Substitutions in an antibody Fv directed against a Brevundimonas transcriptional regulator

The target was a transcriptional regulator from Brevundimonas, or possibly one domain of it: MVLVACSFIDGQLAAALRAKLLDVPAVEKLLEGFNAPLGTFSARIAIARAVGVISAVEHAECERLRKVRNEFAHRVHCSFDDEKIEAICRELAFSAKPYVKADGEAVHVSSRGALSTAATALMLRLANRAHYASKHRIADREWEY

The starting binder was an antibody Fv, comprising heavy-chain and light-chain variable domains: VH: QVQLKQSDAELVKPGASVKISCKASGYTFTDHFIHWVKQKPEQGLDWIGYIDPADGETKYNEKFKDKVTLTADKSSSTASMHLNSLTSEDSAVYFCKRRRNHTEYWGQGTTLTVSS VL: DILMTQSHKFMSTSVGDRVSITCKASQDVYNQLAWYQQKPGRSPKVLIYSATNRQTGVPDRFTGSGSGTDFTLTISNVQSEDLTDYFCQQNLRYPLTFGVGTKLELK

Predicted structure:
């Protein structure tokens, strides 16, 4: 789940950056290909925040998802009972909130549930971001000095 | 197997600073947080905070944020807690601990005595 | 901060008895509650995690119960080695917080 979400978001950040930045060949060299400087998820998150195609909250949430993905990718026995995963999931901005059932019982949202909800919400927020970013593309200008 | 070995007891004067260390062995140091806990005689436990040895990220109990600095050295698998501007209220036993899922491993504790 | 209250700092019991140690959270912590045992001069040891789950190696006489704000550690058939300190700790929100402890003493 987190691998698929991060892969989707990575592609959407690239699309949003193409829509925001000047329509010049240099942009594609930055984003794609061997040793592209903005070819990694980490780099794309950073530059997307720097040029404003994601908000501060979205940036922090992308970083949280990336950190969770990295923990699962690099640690053979990582699970949702892992303390690092729990710590990240406590801070998710777009996660489900605890709720109360009709009989008055309070329901705690698990780390897995919180992550699934936050990842889905972030994917939905970014699905059309390139369209909106294109409406505010950086202006091409001539510099006199 | 898994072991957290803390530095020896310290006797220090008020106003000084001290560093308490916690050397980890038997597991991949960067996989798990190192937590620090304060225990005064006949009192409960106070959670100080944690450090993630992988990237140096910390979380502090607000109560300790101006007193304590946590660090971790990957090359020596050692987490350290620096306490500044020591007073008698800092006299306590300090523990480091590591949690893996629901299993916890604790250091043996380091007694800090702040006395003139 | 979530305050963890253990209303009895001391409790007296006899070997073979059944004793219940209580812990109350100042706000709902759901099942995010652990019980620790600490013997003099030693580090704390987890007995119960997630309110009710016995840690590996912990004898069956230790039982955790409760959820939300009210929690109980019950020791059936108390043994002499059980006459020590017990702390509850919430694991829901930072800062992580402990009860002040309950010392179980021989009557």
């Amino acid at each position: 789940m987190v691998l698929v979400a991060c892969s989707f978001i990575d592609g959407q950040l690239a699309a949003a950056l193409r829509a925001k930045l000047l329509d010049v060949p240099a942009v594609e060299k930055l984003l794609e290909g061997f040793n592209a400087p903005l070819g990694t998820f980490s780099a794309r998150i950073a530059i997307a925040r720097a040029v404003g195609v994601i908000s501060a909250v979205e940036h922090a949430e992308c970083e949280r998802l990336r950190k969770v993905r990295n923990e699962f990718a690099h640690r053979v026995h990582c699970s949702f009972d892992d303390e690092k995963i729990e710590a990240i999931c406590r801070e998710l901005a777009f996660s489900a909130k605890p709720y109360v059932k009709a009989d008055g019982e309070a329901v705690h949202v698990s780390s897995r549930g919180a992550l699934s909800t936050a990842a889905t919400a972030l994917m939905l927020r970014l699905a059309n971001r390139a369209h909106y970013a294109s409406k505010h593309r950086i202006a091409d200008r001539e510099w006199e000095y | 197997q898994v072991q957290l070995k803390q530095s020896d007891a310290e006797l220090v004067k008020p106003g000084a600073s001290v560093k308490i260390s916690c050397k980890a062995s038997g597991y991949t140091f960067t996989d798990h947080f190192i937590h620090w806990v304060k225990q005064k005689p006949e009192q409960g436990l106070d959670w100080i905070g944690y450090i993630d040895p992988a990237d140096g990220e910390t979380k502090y109990n607000e109560k300790f944020k101006d007193k304590v600095t946590l660090t971790a050295d990957k090359s020596s698998s050692t987490a350290s807690m620096h306490l500044n501007s020591l007073t008698s209220e800092d006299s306590a036993v300090y523990f480091c601990k590591r949690r893996r899922n629901h299993t916890e491993y604790w250091g043996q504790g380091t007694t800090l005595t702040v006395s003139s | 901060d979530i305050l963890m209250t253990q209303s009895h700092k001391f409790m007296s019991t006899s070997v073979g008895d059944r004793v219940s140690i209580t812990c109350k959270a100042s706000q709902d912590v759901y099942n995010q509650l652990a019980w620790y045992q600490q013997k003099p001069g030693r580090s704390p040891k987890v007995l119960i995690y997630s309110a009710t789950n016995r840690q590996t190696g912990v004898p069956d006489r230790f039982t955790g119960s409760g959820s939300g704000t009210d929690f109980t550690l019950t020791i059936s058939n108390v043994q002499s080695e059980d006459l020590t300190d017990y702390f509850c700790q919430q694991n829901l929100r930072y800062p992580l917080t402990f009860g002040v402890g309950t010392k179980l003493e021989l009557k």

Residues were numbered sequentially along each chain rather than by an antibody convention. The target site centred on helical residues Glu83, Lys84, Glu86, Ala87 and Arg90, flanked by loops bearing Arg75, Asp81, Asp82, Pro98 and His108. The heavy chain covered the region from Arg75 to Ala87, while the light chain met Arg90, Pro98 and His108. All structures and effects on binding were computed with a model, and none was measured.

The starting Fv served as the initial working design, the best so far against which each substitution was compared. Heavy-chain H102Y, in CDR-H3, left predicted affinity essentially unchanged. Tyrosine rested against target Asp81 as histidine had, suggesting that either ring could supply this contact. Histidine was retained.

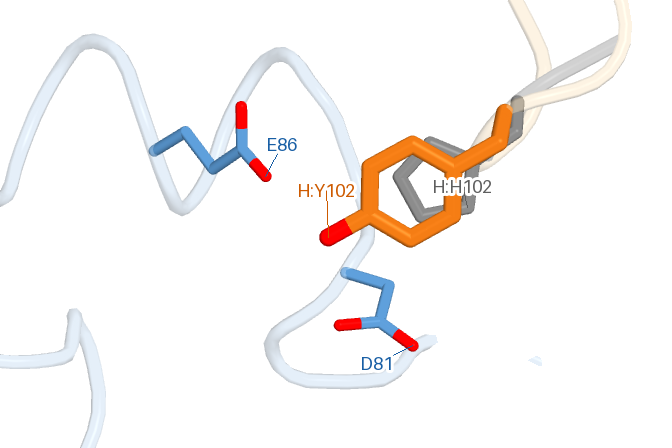
Heavy-chain H102Y is shown beside target Asp81 and Glu86, with the old side chain in gray, the new one in orange and target residues in blue. Here and below, any dashes link polar atoms that lie close in one sampled model; some don't hold up in repeat predictions, and the text doesn't count them.

Heavy-chain R99H came out far behind in the prediction. In CDR-H3, Arg99 had formed a salt bridge with target Glu86, hydrogen-bonded to the backbone of Asp81 and lain against Glu83. The variant could not be placed reliably on the target. Histidine, shorter and mostly uncharged, probably lacked the reach and charge suited to this acidic patch.

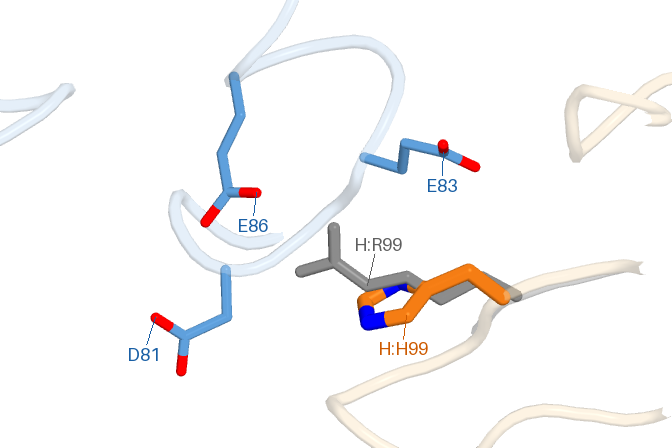
Heavy-chain R99H is shown with target Asp81, Glu83 and Glu86.

Heavy-chain R99T was computed to be strongly unfavorable, and no dependable binding arrangement emerged. Threonine can donate a hydrogen bond, but its small side chain was unlikely to span the distance from target Asp81 to Glu86.

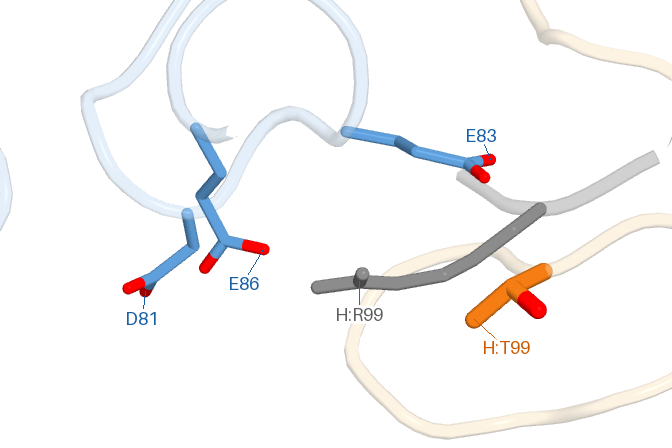
Target Asp81, Glu83 and Glu86 are drawn around heavy-chain R99T.

Light-chain Y94F, in CDR-L3, came out level with the working design and was not adopted. Removing the hydroxyl eliminated a hydrogen bond to target Arg90, although the ring stayed against that residue, and light-chain Tyr30 gained contact with target Val107. The hydrogen bond therefore appeared dispensable.

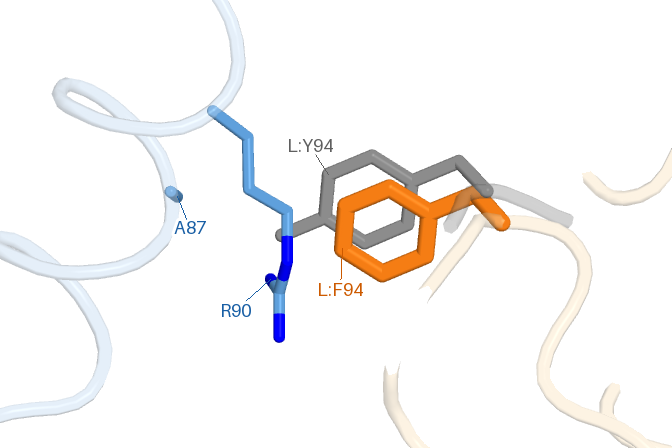
Light-chain Y94F is shown with target Ala87 and Arg90.

With heavy-chain H102D, predicted affinity decreased sharply. The model gave no trustworthy complex, but the substitution would have put a carboxylate where histidine had touched target Asp81. Repulsion between the acids, perhaps together with loss of the ring, would explain why aspartate fared differently from tyrosine.

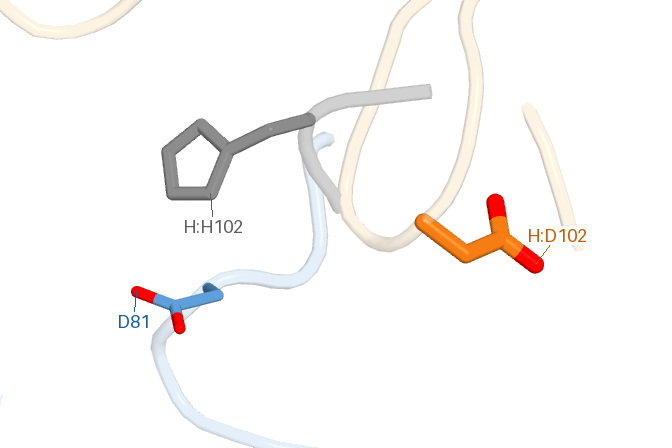
Heavy-chain H102D is laid onto the earlier design's pose, beside target Asp81.

Heavy-chain R99Y underperformed in silico. Tyrosine kept contact with target Glu83 but lost the bonds to Asp81 and Glu86, and the Fv shifted. Heavy-chain Tyr50 now met target Ala87, and heavy-chain Asp55 and Glu57 formed salt bridges with target Lys84. Meanwhile, heavy-chain Thr30 and Asp31 lost their backbone hydrogen bonds to target Lys84 and Arg75, respectively. The new contacts apparently did not compensate for the losses.

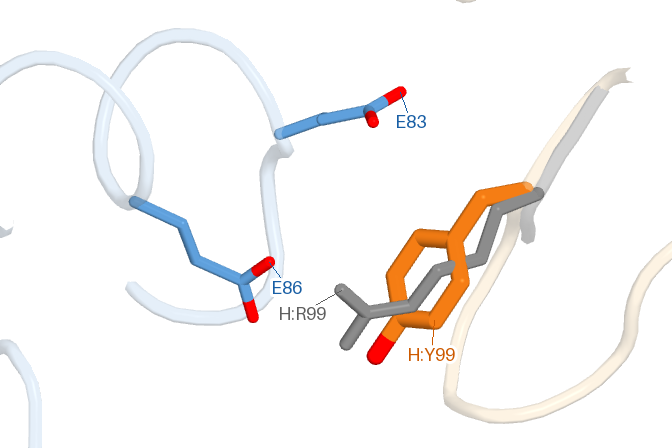
Heavy-chain R99Y is shown with target Glu83 and Glu86, the old binder laid onto the new pose.

In CDR-H2, heavy-chain D52K was expected to reduce affinity greatly. Aspartate had sat against target Lys84 in a salt bridge, whereas the variant had no well-defined position on the target. Reversing the charge presumably set two lysines against each other.

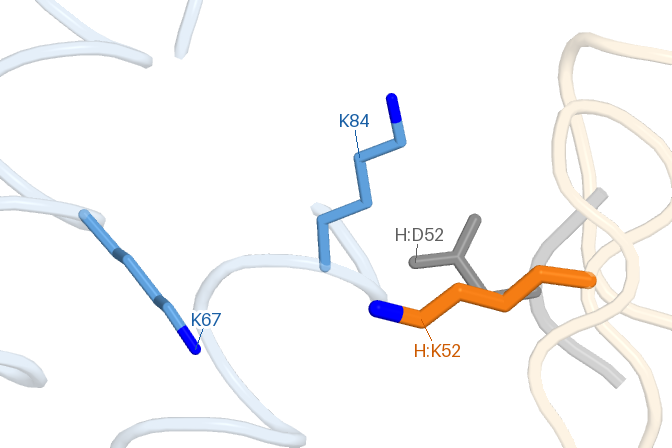
Heavy-chain D52K is shown with target Lys67 and Lys84.

Heavy-chain F33W, in CDR-H1, was computed to be neutral. Both rings covered target Glu83, Lys84 and Ala87. With tryptophan, heavy-chain Asp52 fitted less closely against target Lys84, and light-chain Tyr94 lost its contacts with target Arg90. The larger ring offered no net advantage, so phenylalanine stayed.

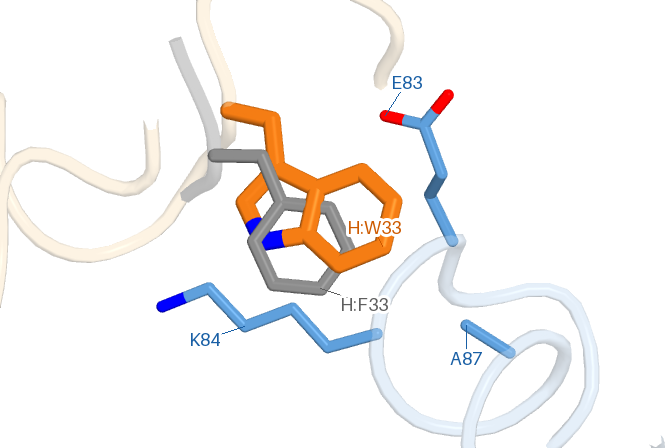
Target Glu83, Lys84 and Ala87 are drawn beside heavy-chain F33W.

Heavy-chain R99M underperformed by a wide margin in silico, leaving the bound arrangement uncertain. Methionine is long and flexible but cannot reproduce arginine's polar bonds to target Asp81 and Glu86. Together with the other replacements here, this implied that the charged guanidinium group mattered and that length alone was insufficient.

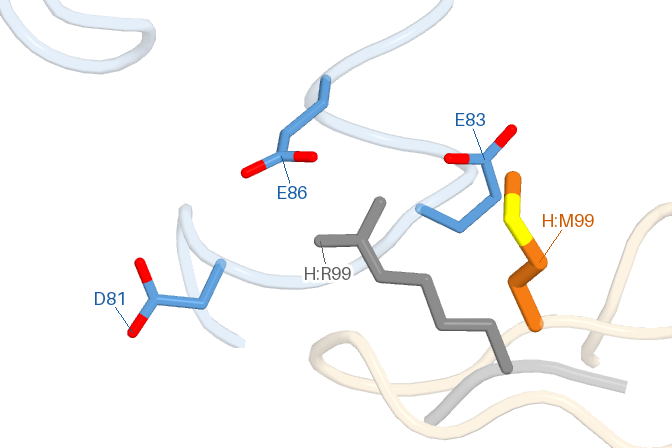
Heavy-chain R99M is shown with target Asp81, Glu83 and Glu86.

Heavy-chain D55E made no appreciable difference to predicted affinity and was set aside. Neither acid made a persistent target contact from this CDR-H2 position, so the extra methylene probably had little to act on.

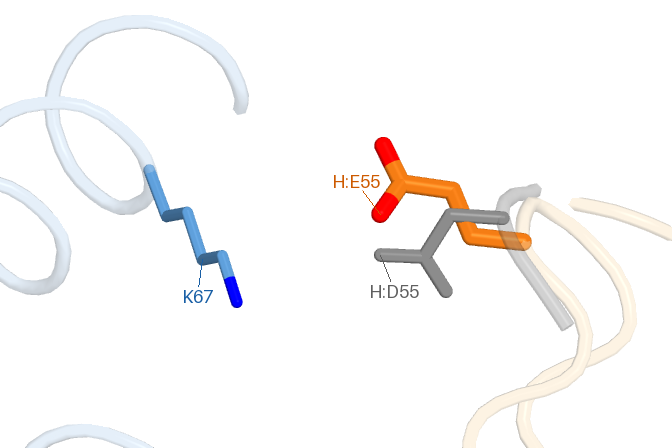
Heavy-chain D55E is shown with target Lys67.

The design carrying heavy-chain N101I came out behind in the prediction. Asn101, in CDR-H3, had touched target Asp81 and hydrogen-bonded to the backbone of Asp82. No reliable complex was obtained with isoleucine, whose branched, nonpolar side chain cannot form that bond and probably suited the polar loop poorly.

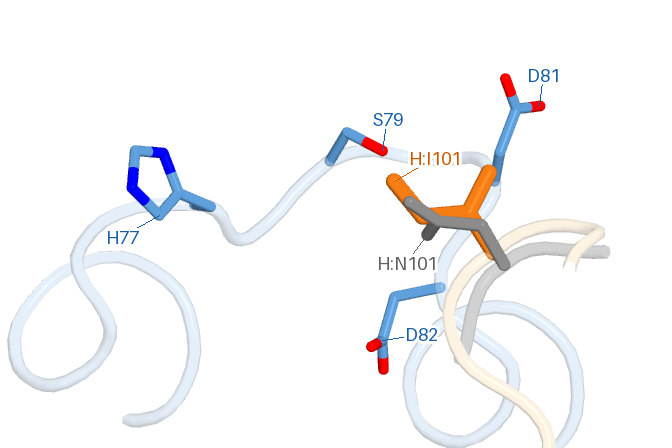
Heavy-chain N101I is shown with target His77, Ser79, Asp81 and Asp82.

Predicted affinity held steady with heavy-chain T30E, which was not carried forward. This CDR-H1 residue bonded to target Lys84 through its own backbone, so the interaction could survive a change of side chain.

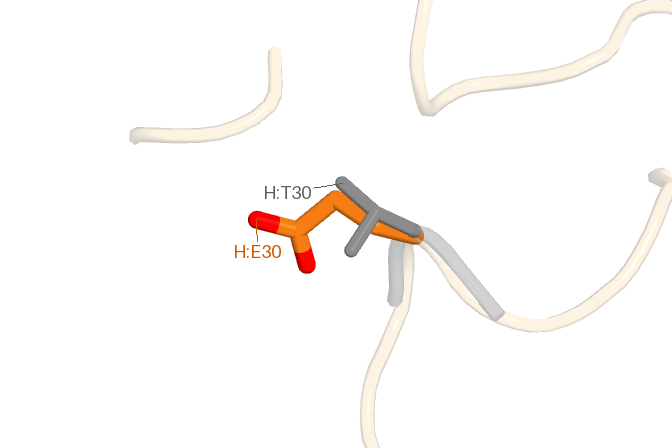
Heavy-chain T30E is shown with no target residue near enough to be drawn.

Heavy-chain D52N performed on a par with the working design in silico. A hydrogen bond replaced the salt bridge and close contact with target Lys84, while light-chain Tyr30 picked up target Val107. A neutral polar partner thus seemed adequate for Lys84, although a positive one had not been. Aspartate was kept.

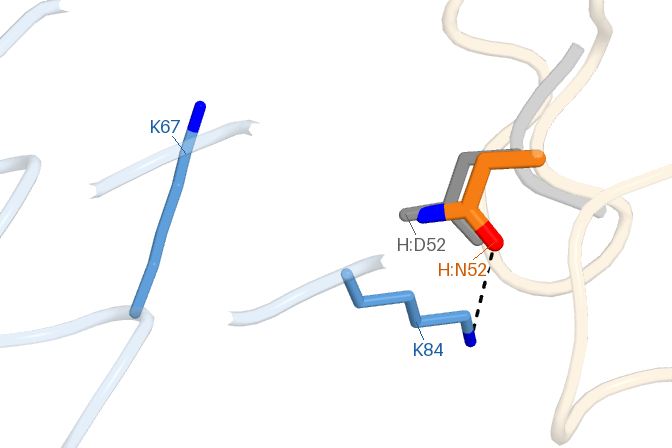
Target Lys67 and Lys84 are drawn beside heavy-chain D52N.

Light-chain L92W, in CDR-L3, was expected to enhance affinity. Leucine had contributed only a hydrogen bond from its backbone to target Arg90, whereas tryptophan lay against both Arg90 and Pro98. A broad indole ring suits the flat guanidinium of arginine and the ring of proline, and this added surface probably outweighed the accompanying loss of contacts between light-chain Tyr94 and target Arg90. This variant became the working design.

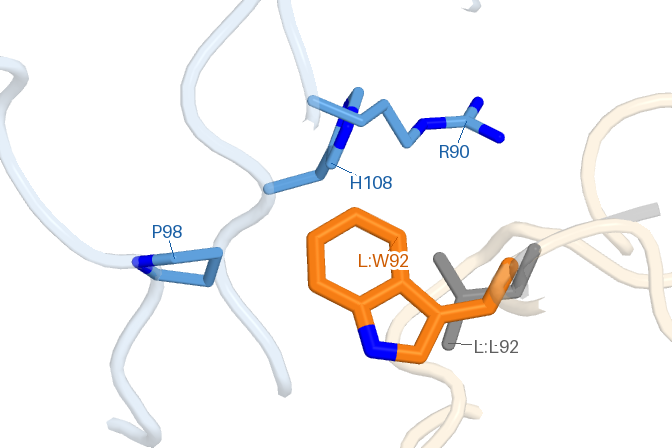
Light-chain L92W is shown with target Arg90, Pro98 and His108.

On that background, heavy-chain N101K was computed to be unfavorable. In the working design, asparagine hydrogen-bonded to target Ser79 and the Asp82 backbone; lysine retained only the contact with Asp81. Heavy-chain Arg99 and His102 also lost interactions with target Asp81, and Arg99 came close to the similarly charged target Arg90. As with isoleucine, the result suggested that asparagine's hydrogen bonding mattered, and a positive charge was no substitute even beside an acidic loop.

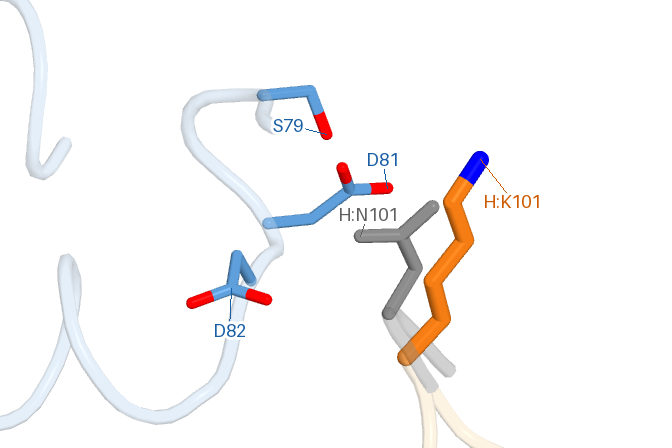
Heavy-chain N101K is shown with target Ser79, Asp81 and Asp82.

Light-chain Y30N, in CDR-L1, came out ahead in the prediction. Tyrosine had touched target Pro98, Ala106 and His108. Asparagine gave up Ala106, kept the other contacts and hydrogen-bonded to the backbone of target Val109. Elsewhere, heavy-chain His102 gained a hydrogen bond to target Asp81, and light-chain Tyr94 recovered its bond to target Arg90. The compact amide plausibly suited the loop backbone better, though the distant bonds may have contributed. The substitution joined L92W in the working design.

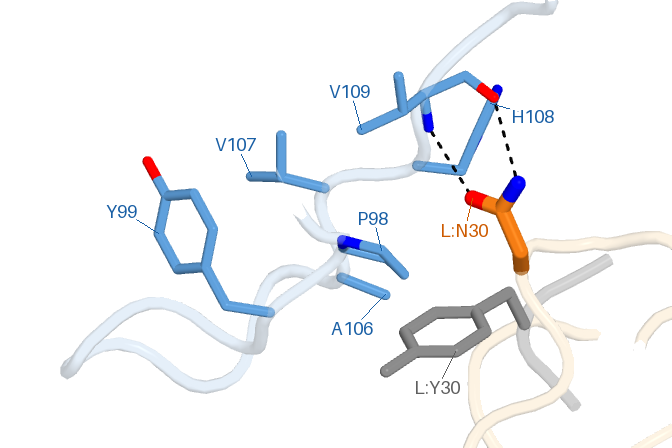
Light-chain Y30N is shown with target residues including Pro98, Ala106, His108 and Val109.

Predicted affinity decreased with light-chain N91D, in CDR-L3. Both residues bonded to target Arg90 through their own backbone, so the contacts did not explain the result. Repulsion from nearby target Glu86 was one possibility.

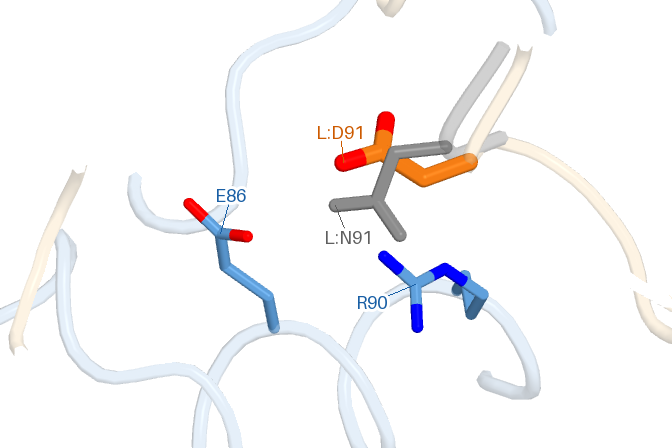
Light-chain N91D is shown with target Glu86 and Arg90.

The best design overall combined light-chain Y30N and L92W with the unchanged heavy chain. It far outperformed the starting Fv in silico, although its interface was modelled with only moderate confidence. Its sequence was: VH: QVQLKQSDAELVKPGASVKISCKASGYTFTDHFIHWVKQKPEQGLDWIGYIDPADGETKYNEKFKDKVTLTADKSSSTASMHLNSLTSEDSAVYFCKRRRNHTEYWGQGTTLTVSS VL: DILMTQSHKFMSTSVGDRVSITCKASQDVNNQLAWYQQKPGRSPKVLIYSATNRQTGVPDRFTGSGSGTDFTLTISNVQSEDLTDYFCQQNWRYPLTFGVGTKLELK

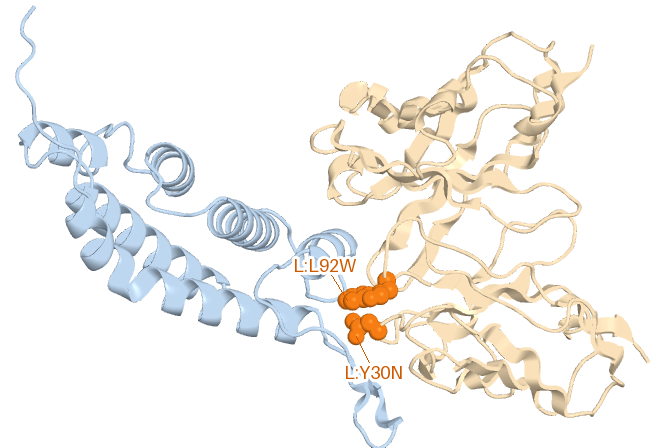
The whole final complex is shown with the target in pale blue, the binder in pale orange and the side chains from light-chain Y30N and L92W as orange spheres.

Taken together, the predictions favored a CDR-H3 matched closely to the acidic stretch from target Asp81 to Glu86, with arginine at heavy-chain position 99, asparagine at 101 and a ring, histidine or tyrosine, at 102. They accepted phenylalanine or tryptophan at heavy-chain 33 over the target helix, and an acid or amide at heavy-chain 52 opposite target Lys84. Heavy-chain Asp31 and His35 bonded to target Arg75 and Glu83, respectively, but were never varied.

The predicted gains lay around target Pro98, where the model preferred a large aromatic side chain at light-chain 92 and, at light-chain 30, a small amide able to bond to the target backbone. It disfavored every tested replacement of heavy-chain Arg99 and Asn101, a positive charge at heavy-chain 52, and a negative charge at heavy-chain 102 or light-chain 91.